# Fitting a minibinder to a putative pre-16S rRNA nuclease

The target is a putative pre-16S rRNA nuclease from the Parcubacteria group, or possibly one domain of it. Its binding site combines aromatic side chains on strands with an acidic loop and nearby helices.

Target sequence: MRYLGIDYGTHRIGIALSDEIGEFAYPYIVLENKGIARATETIANICKKEMVGVVVVGESLDYEGKANLVEKEIKQFAGELGEKTDALIEFENESMTSIEAERTQGKNKMLDSSAAALILKYYLEKQKSKS

Starting minibinder, 94 residues: SRFARFLPIARRQFELFPLFSDLFDEAAERYAPSGDPILFVTALLAMTRERFAALLAEVDEEGGEDAEERRDEVENAGNVYIGFLEYAIEYFSQ

All structures here are computed, and so is every verdict on whether a swap strengthens, weakens or preserves binding.

Helix 1 of the binder reaches from the target's Asp19 and Glu23 to its Tyr28, while helix 4 covers its Phe24 through Pro27. Each trial alters the template, meaning the best design so far, and is compared with it.

## Helix 4 beside the target's Phe24

Q: What do Y87M and Y91F do together?

A: Predicted binding is improved, and both swaps enter the template. The binder's Tyr87 lies across target residues Phe24 to Pro27 and Ala117, hydrogen bonding to the Ala25 backbone. Flexible Met87 keeps Ala117 and adds Lys121, while Phe91 retains Phe24 and adds Glu23. The binder's Phe84 and Ala88 now reach Phe24, and its Glu90 pairs with Lys121, though its Gln13 loses a hydrogen bond to Tyr28. Helix 4 may sit more snugly, but neither swap can be credited alone.

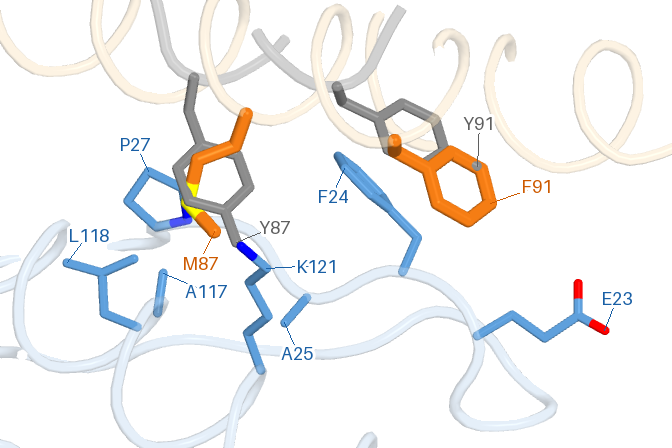
Y87M and Y91F, old side chains gray and new ones orange, with target residues including Phe24, Ala117 and Lys121 in blue. These views use one predicted model apiece and draw its polar contacts as dashes; the text goes by what most predictions agree on, which may be fewer bonds.

Q: How does F91A fare?

A: Computed binding goes down sharply, and no reliable bound arrangement emerges. The binder's Phe91 rests against the target's Glu23 and Phe24, and alanine's methyl group is probably too small to cover that surface.

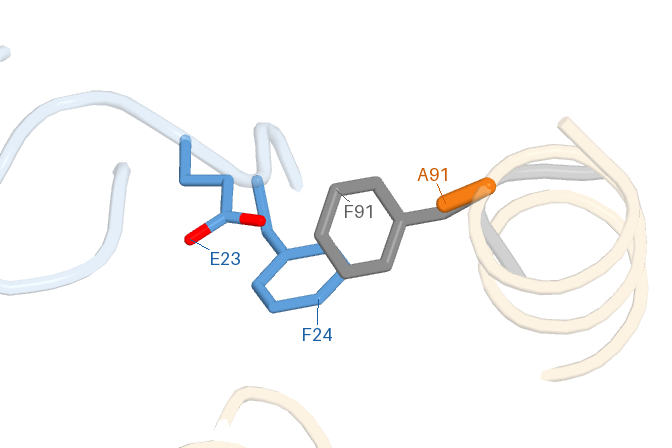
F91A beside the target's Glu23 and Phe24.

## Helices 1 and 4 over the strands

Q: What follows from I9P with F84W?

A: The predicted effect is strongly negative, leaving the binder's placement uncertain. In the template, Ile9 touches the target's Asp19 and Tyr26, and Phe84 meets its Phe24, Tyr26 and Pro27. Proline could distort helix 1, tryptophan could crowd the aromatic patch, or both.

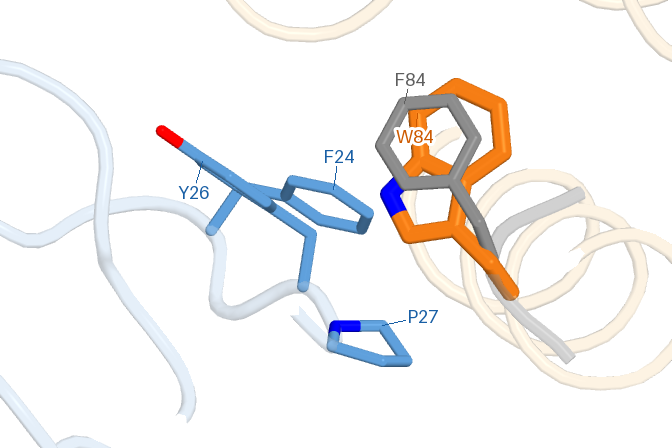
F84W with the target's Phe24, Tyr26 and Pro27.

Q: What about R5F with F84R?

A: Predicted binding is greatly reduced, with no convincing complex. Phenylalanine cannot reproduce the salt bridges from the binder's Arg5 to the target's Asp19 and Glu23, and arginine at 84 brings charge to a largely nonpolar patch. Either mismatch might be responsible.

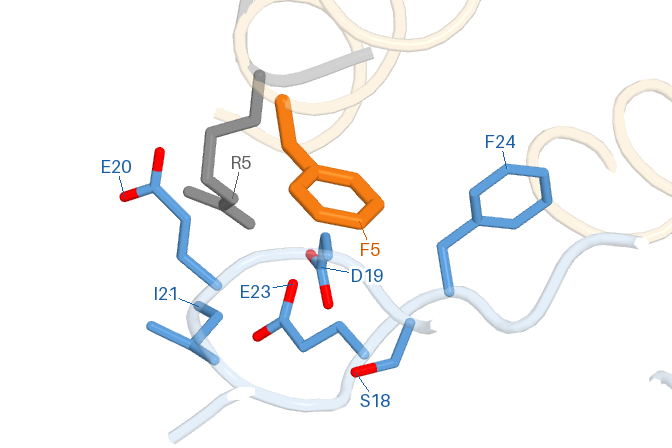
R5F, laid onto the template's pose, near the target's Asp19, Ile21 and Glu23.

Q: How do Q13F and M87L compare with the template?

A: The pair is predicted to impair binding. The binder's Phe13 touches the target's Pro27 but lacks glutamine's hydrogen bond to that backbone and its contact with Tyr26. Binder Leu87 also meets Pro27, leaving Ala117 and Lys121. Added nonpolar contact in one spot apparently fails to offset these losses.

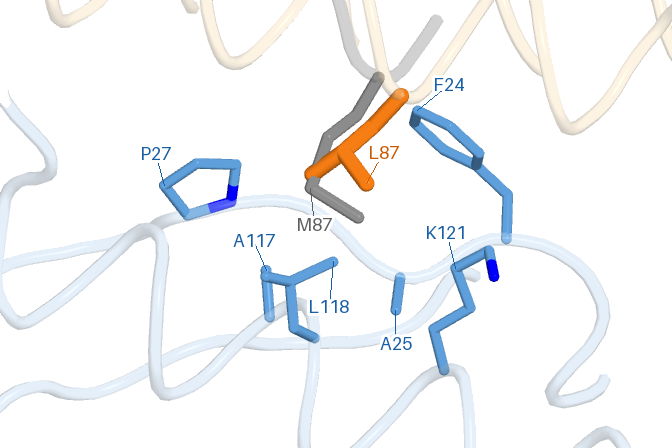
M87L among the target's Pro27, Ala117 and Lys121.

Q: What happens with I82Q and F84I?

A: Computed binding goes down. Binder position 82 loses a marginal contact with the target's Asn108, while Ile84 keeps phenylalanine's partners and Gln13 gains contact with the target's Tyr28. The contacts do not clearly explain the decline, though branched isoleucine may fit aromatic neighbors less well than a flat ring.

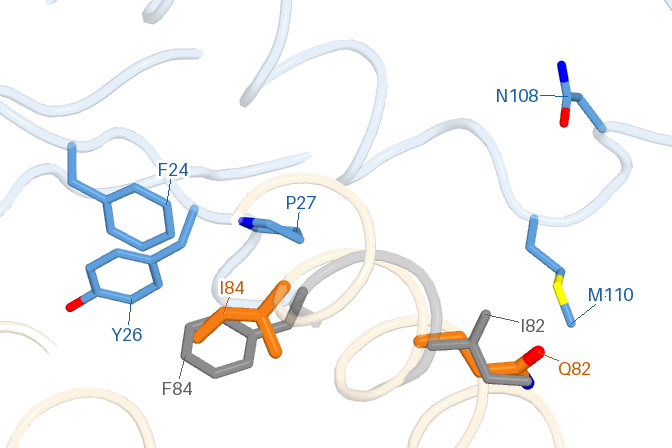
F84I and I82Q with the target's Phe24, Tyr26, Pro27 and Asn108.

Q: And E86A with A88L?

A: The predicted effect is negative. Binder position 86 stops grazing the target's Asn108, and Leu88 touches the target's Phe24 as alanine does. The binder's Phe6 and Met87 even gain contacts, with Asp19 and Phe24 respectively, so the cause is unclear. More contact need not mean a better fit.

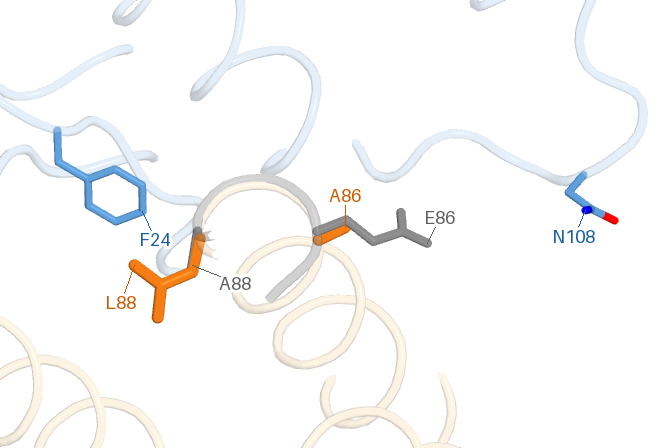
A88L and E86A near the target's Phe24 and Asn108.

## The charged rim and outer surface

Q: What does R12K do on helix 1?

A: Predicted binding is essentially unchanged, so the template keeps Arg12. Lysine preserves the salt bridge to the target's Glu50 and avoids a close approach to the target's positively charged Arg2, but that relief brings no clear benefit.

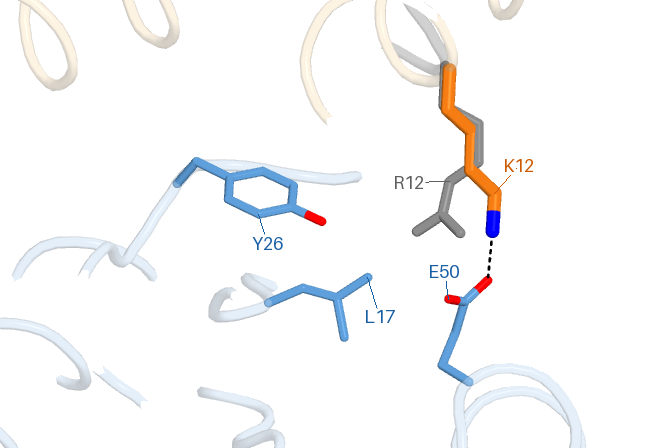
R12K with the target's Leu17, Tyr26 and Glu50.

Q: What comes of combining R12E and F91A?

A: These swaps are predicted to impair binding severely, and the binder has no dependable placement. Glutamate at 12 would face the target's Glu50 with a like charge. However, F91A is already very damaging alone, so the cost of the charge reversal is unknown.

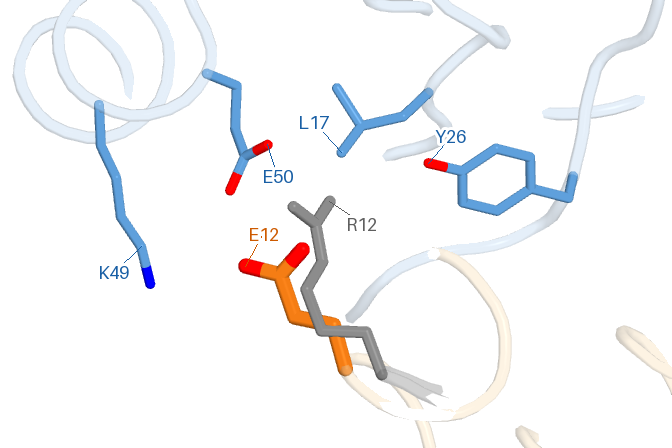
R12E near the target's Tyr26, Lys49 and Glu50.

Q: How does A57E on helix 3 fare?

A: Computed binding holds about level, and the swap is not kept. Neither side chain makes lasting contact with the target, which probably explains why the added charge is tolerated.

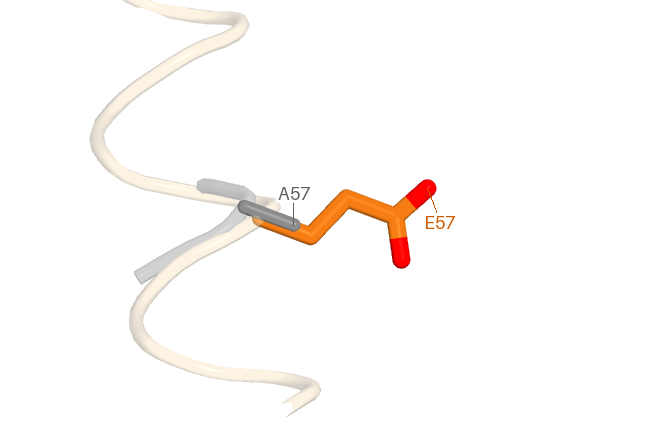
A57E, with no target residue near enough to draw.

Q: What is the effect of R12Y with E90Y?

A: Predicted binding is much reduced, and no trustworthy complex is found. The template's Arg12 and Glu90 form salt bridges with the target's Glu50 and Lys121, respectively. Neutral tyrosines can replace neither charge pair, although their bulk might also be at fault.

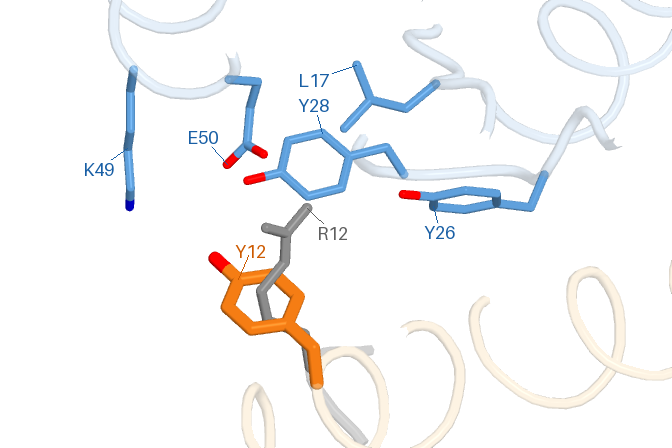
R12Y beside the target's Tyr26, Tyr28 and Glu50.

## In and around the aromatic patch

Q: Where do Q13I and F84V lead?

A: Computed binding goes down steeply, with the docking left unresolved. Isoleucine cannot make the side-chain hydrogen bond from the binder's Gln13 to the target's Pro27 backbone. Valine at 84 offers far less surface to the target's Phe24 and Tyr26. Both losses plausibly contribute.

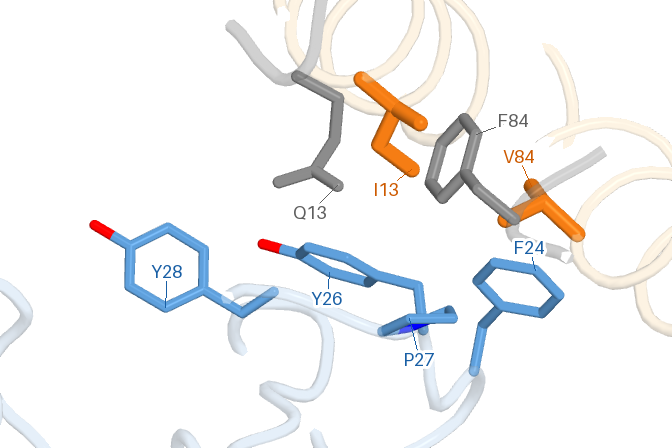
F84V and Q13I with the target's Phe24, Tyr26, Pro27 and Tyr28.

Q: What does R2K do at the start of the binder?

A: The predicted effect is roughly neutral, and the template stays as it is. Both side chains are positive and only brush the target's Glu23, so little changes at the interface.

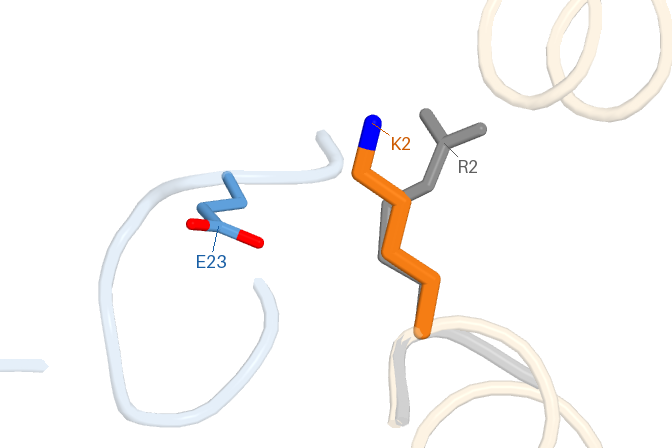
R2K near the target's Glu23.

Q: What about Y81L on helix 4?

A: This swap is predicted to improve binding greatly, and it joins the template. Neither tyrosine nor leucine at 81 has a steady target partner. Across the binder, however, Gln13 now rests against the target's Tyr28 and regains its hydrogen bond to that backbone. The smaller, helix-friendly leucine may let the binder's helices settle differently, an indirect effect that the contacts alone cannot establish.

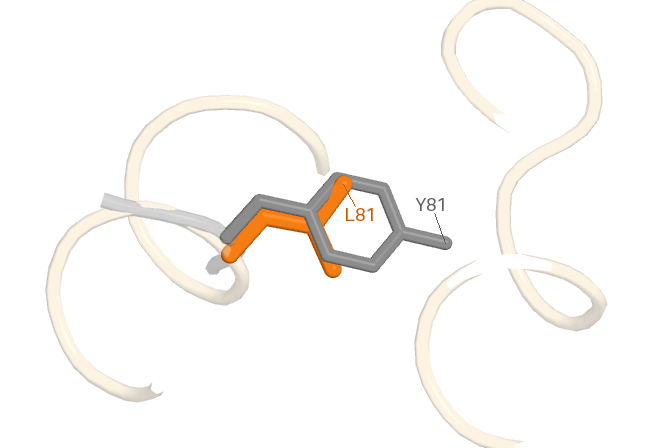
Y81L, with no target residue within drawing distance.

Q: How do L16F and V80T fare together?

A: Predicted binding is sharply reduced. Binder position 16 loses the target's Tyr28, while Gln13 loses its packing with Tyr26 and Tyr28 and its hydrogen bond to the latter. The binder's Thr80 still meets Leu111 and its Asn79 gains Asn108, but its Glu90 approaches the target's like-charged Glu125. This suggests a shifted binder, whether from the larger ring or the more polar threonine.

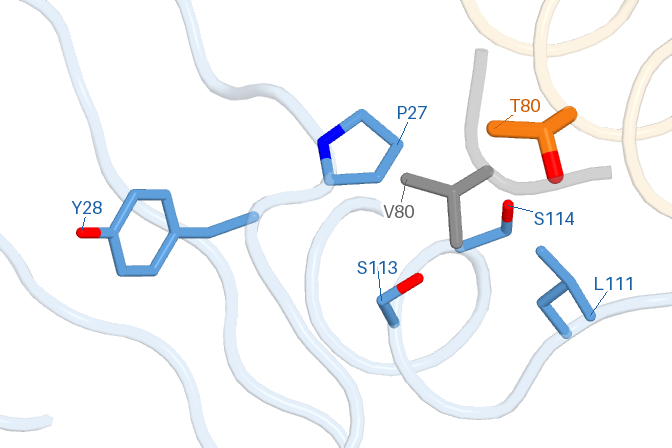
V80T with the target's Pro27, Tyr28 and Leu111.

Q: What does A67S change?

A: Predicted binding is about the same, and alanine stays. Neither residue at this helix 4 position engages the target consistently, so a small added hydroxyl seems to matter little.

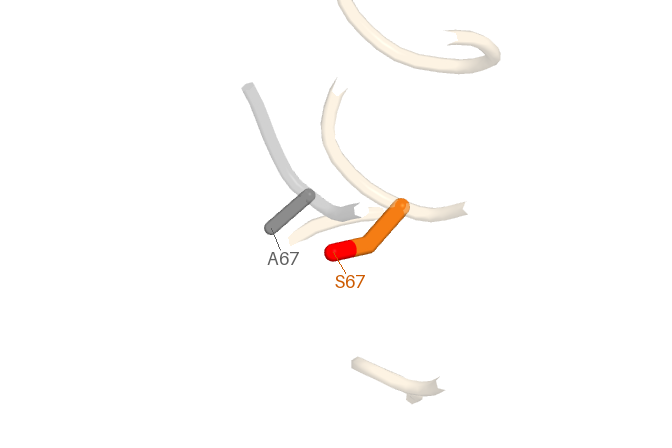
A67S, with no target residue close enough to show.

## What the target wants from a binder

The best design carries Y81L, Y87M and Y91F, and its predicted binding is far better than that of the starting design, with a confidently modelled interface.

Final sequence: SRFARFLPIARRQFELFPLFSDLFDEAAERYAPSGDPILFVTALLAMTRERFAALLAEVDEEGGEDAEERRDEVENAGNVLIGFLEMAIEFFSQ

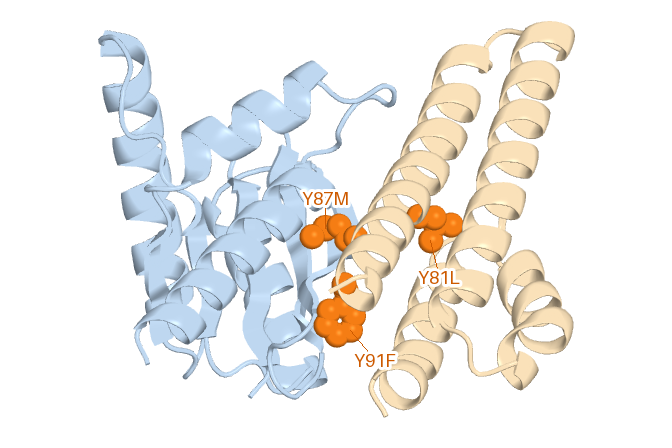
The final complex, target pale blue and binder pale orange, with the side chains changed by Y81L, Y87M and Y91F as orange spheres.

The predictions favor a nonpolar face on helix 4. The binder's Phe84 covers the target's Phe24, Tyr26 and Pro27, its Phe91 and small Ala88 adjoin Phe24, and its flexible Met87 reaches Ala117 and Lys121. The case for a large side chain at 91 rests on a single swap, whereas every replacement at 84 fares worse in the company of another change. Away from direct contact, leucine is strongly preferred to tyrosine at 81.

On helix 1, the favored design uses Gln13 to hydrogen bond to the target's Pro27 and Tyr28 backbone, with aliphatic Leu16 alongside. Complementary charges line the rim: binder Arg5 for the target's Asp19 and Glu23, arginine or lysine at 12 for its Glu50, and binder Glu90 for its Lys121.

The predictions argue against trimming Phe91 to alanine. More tentatively, because those swaps come in pairs, they also discourage replacing Phe84, making position 13 nonpolar, enlarging Leu16, putting proline in helix 1 or giving up the rim's salt bridges.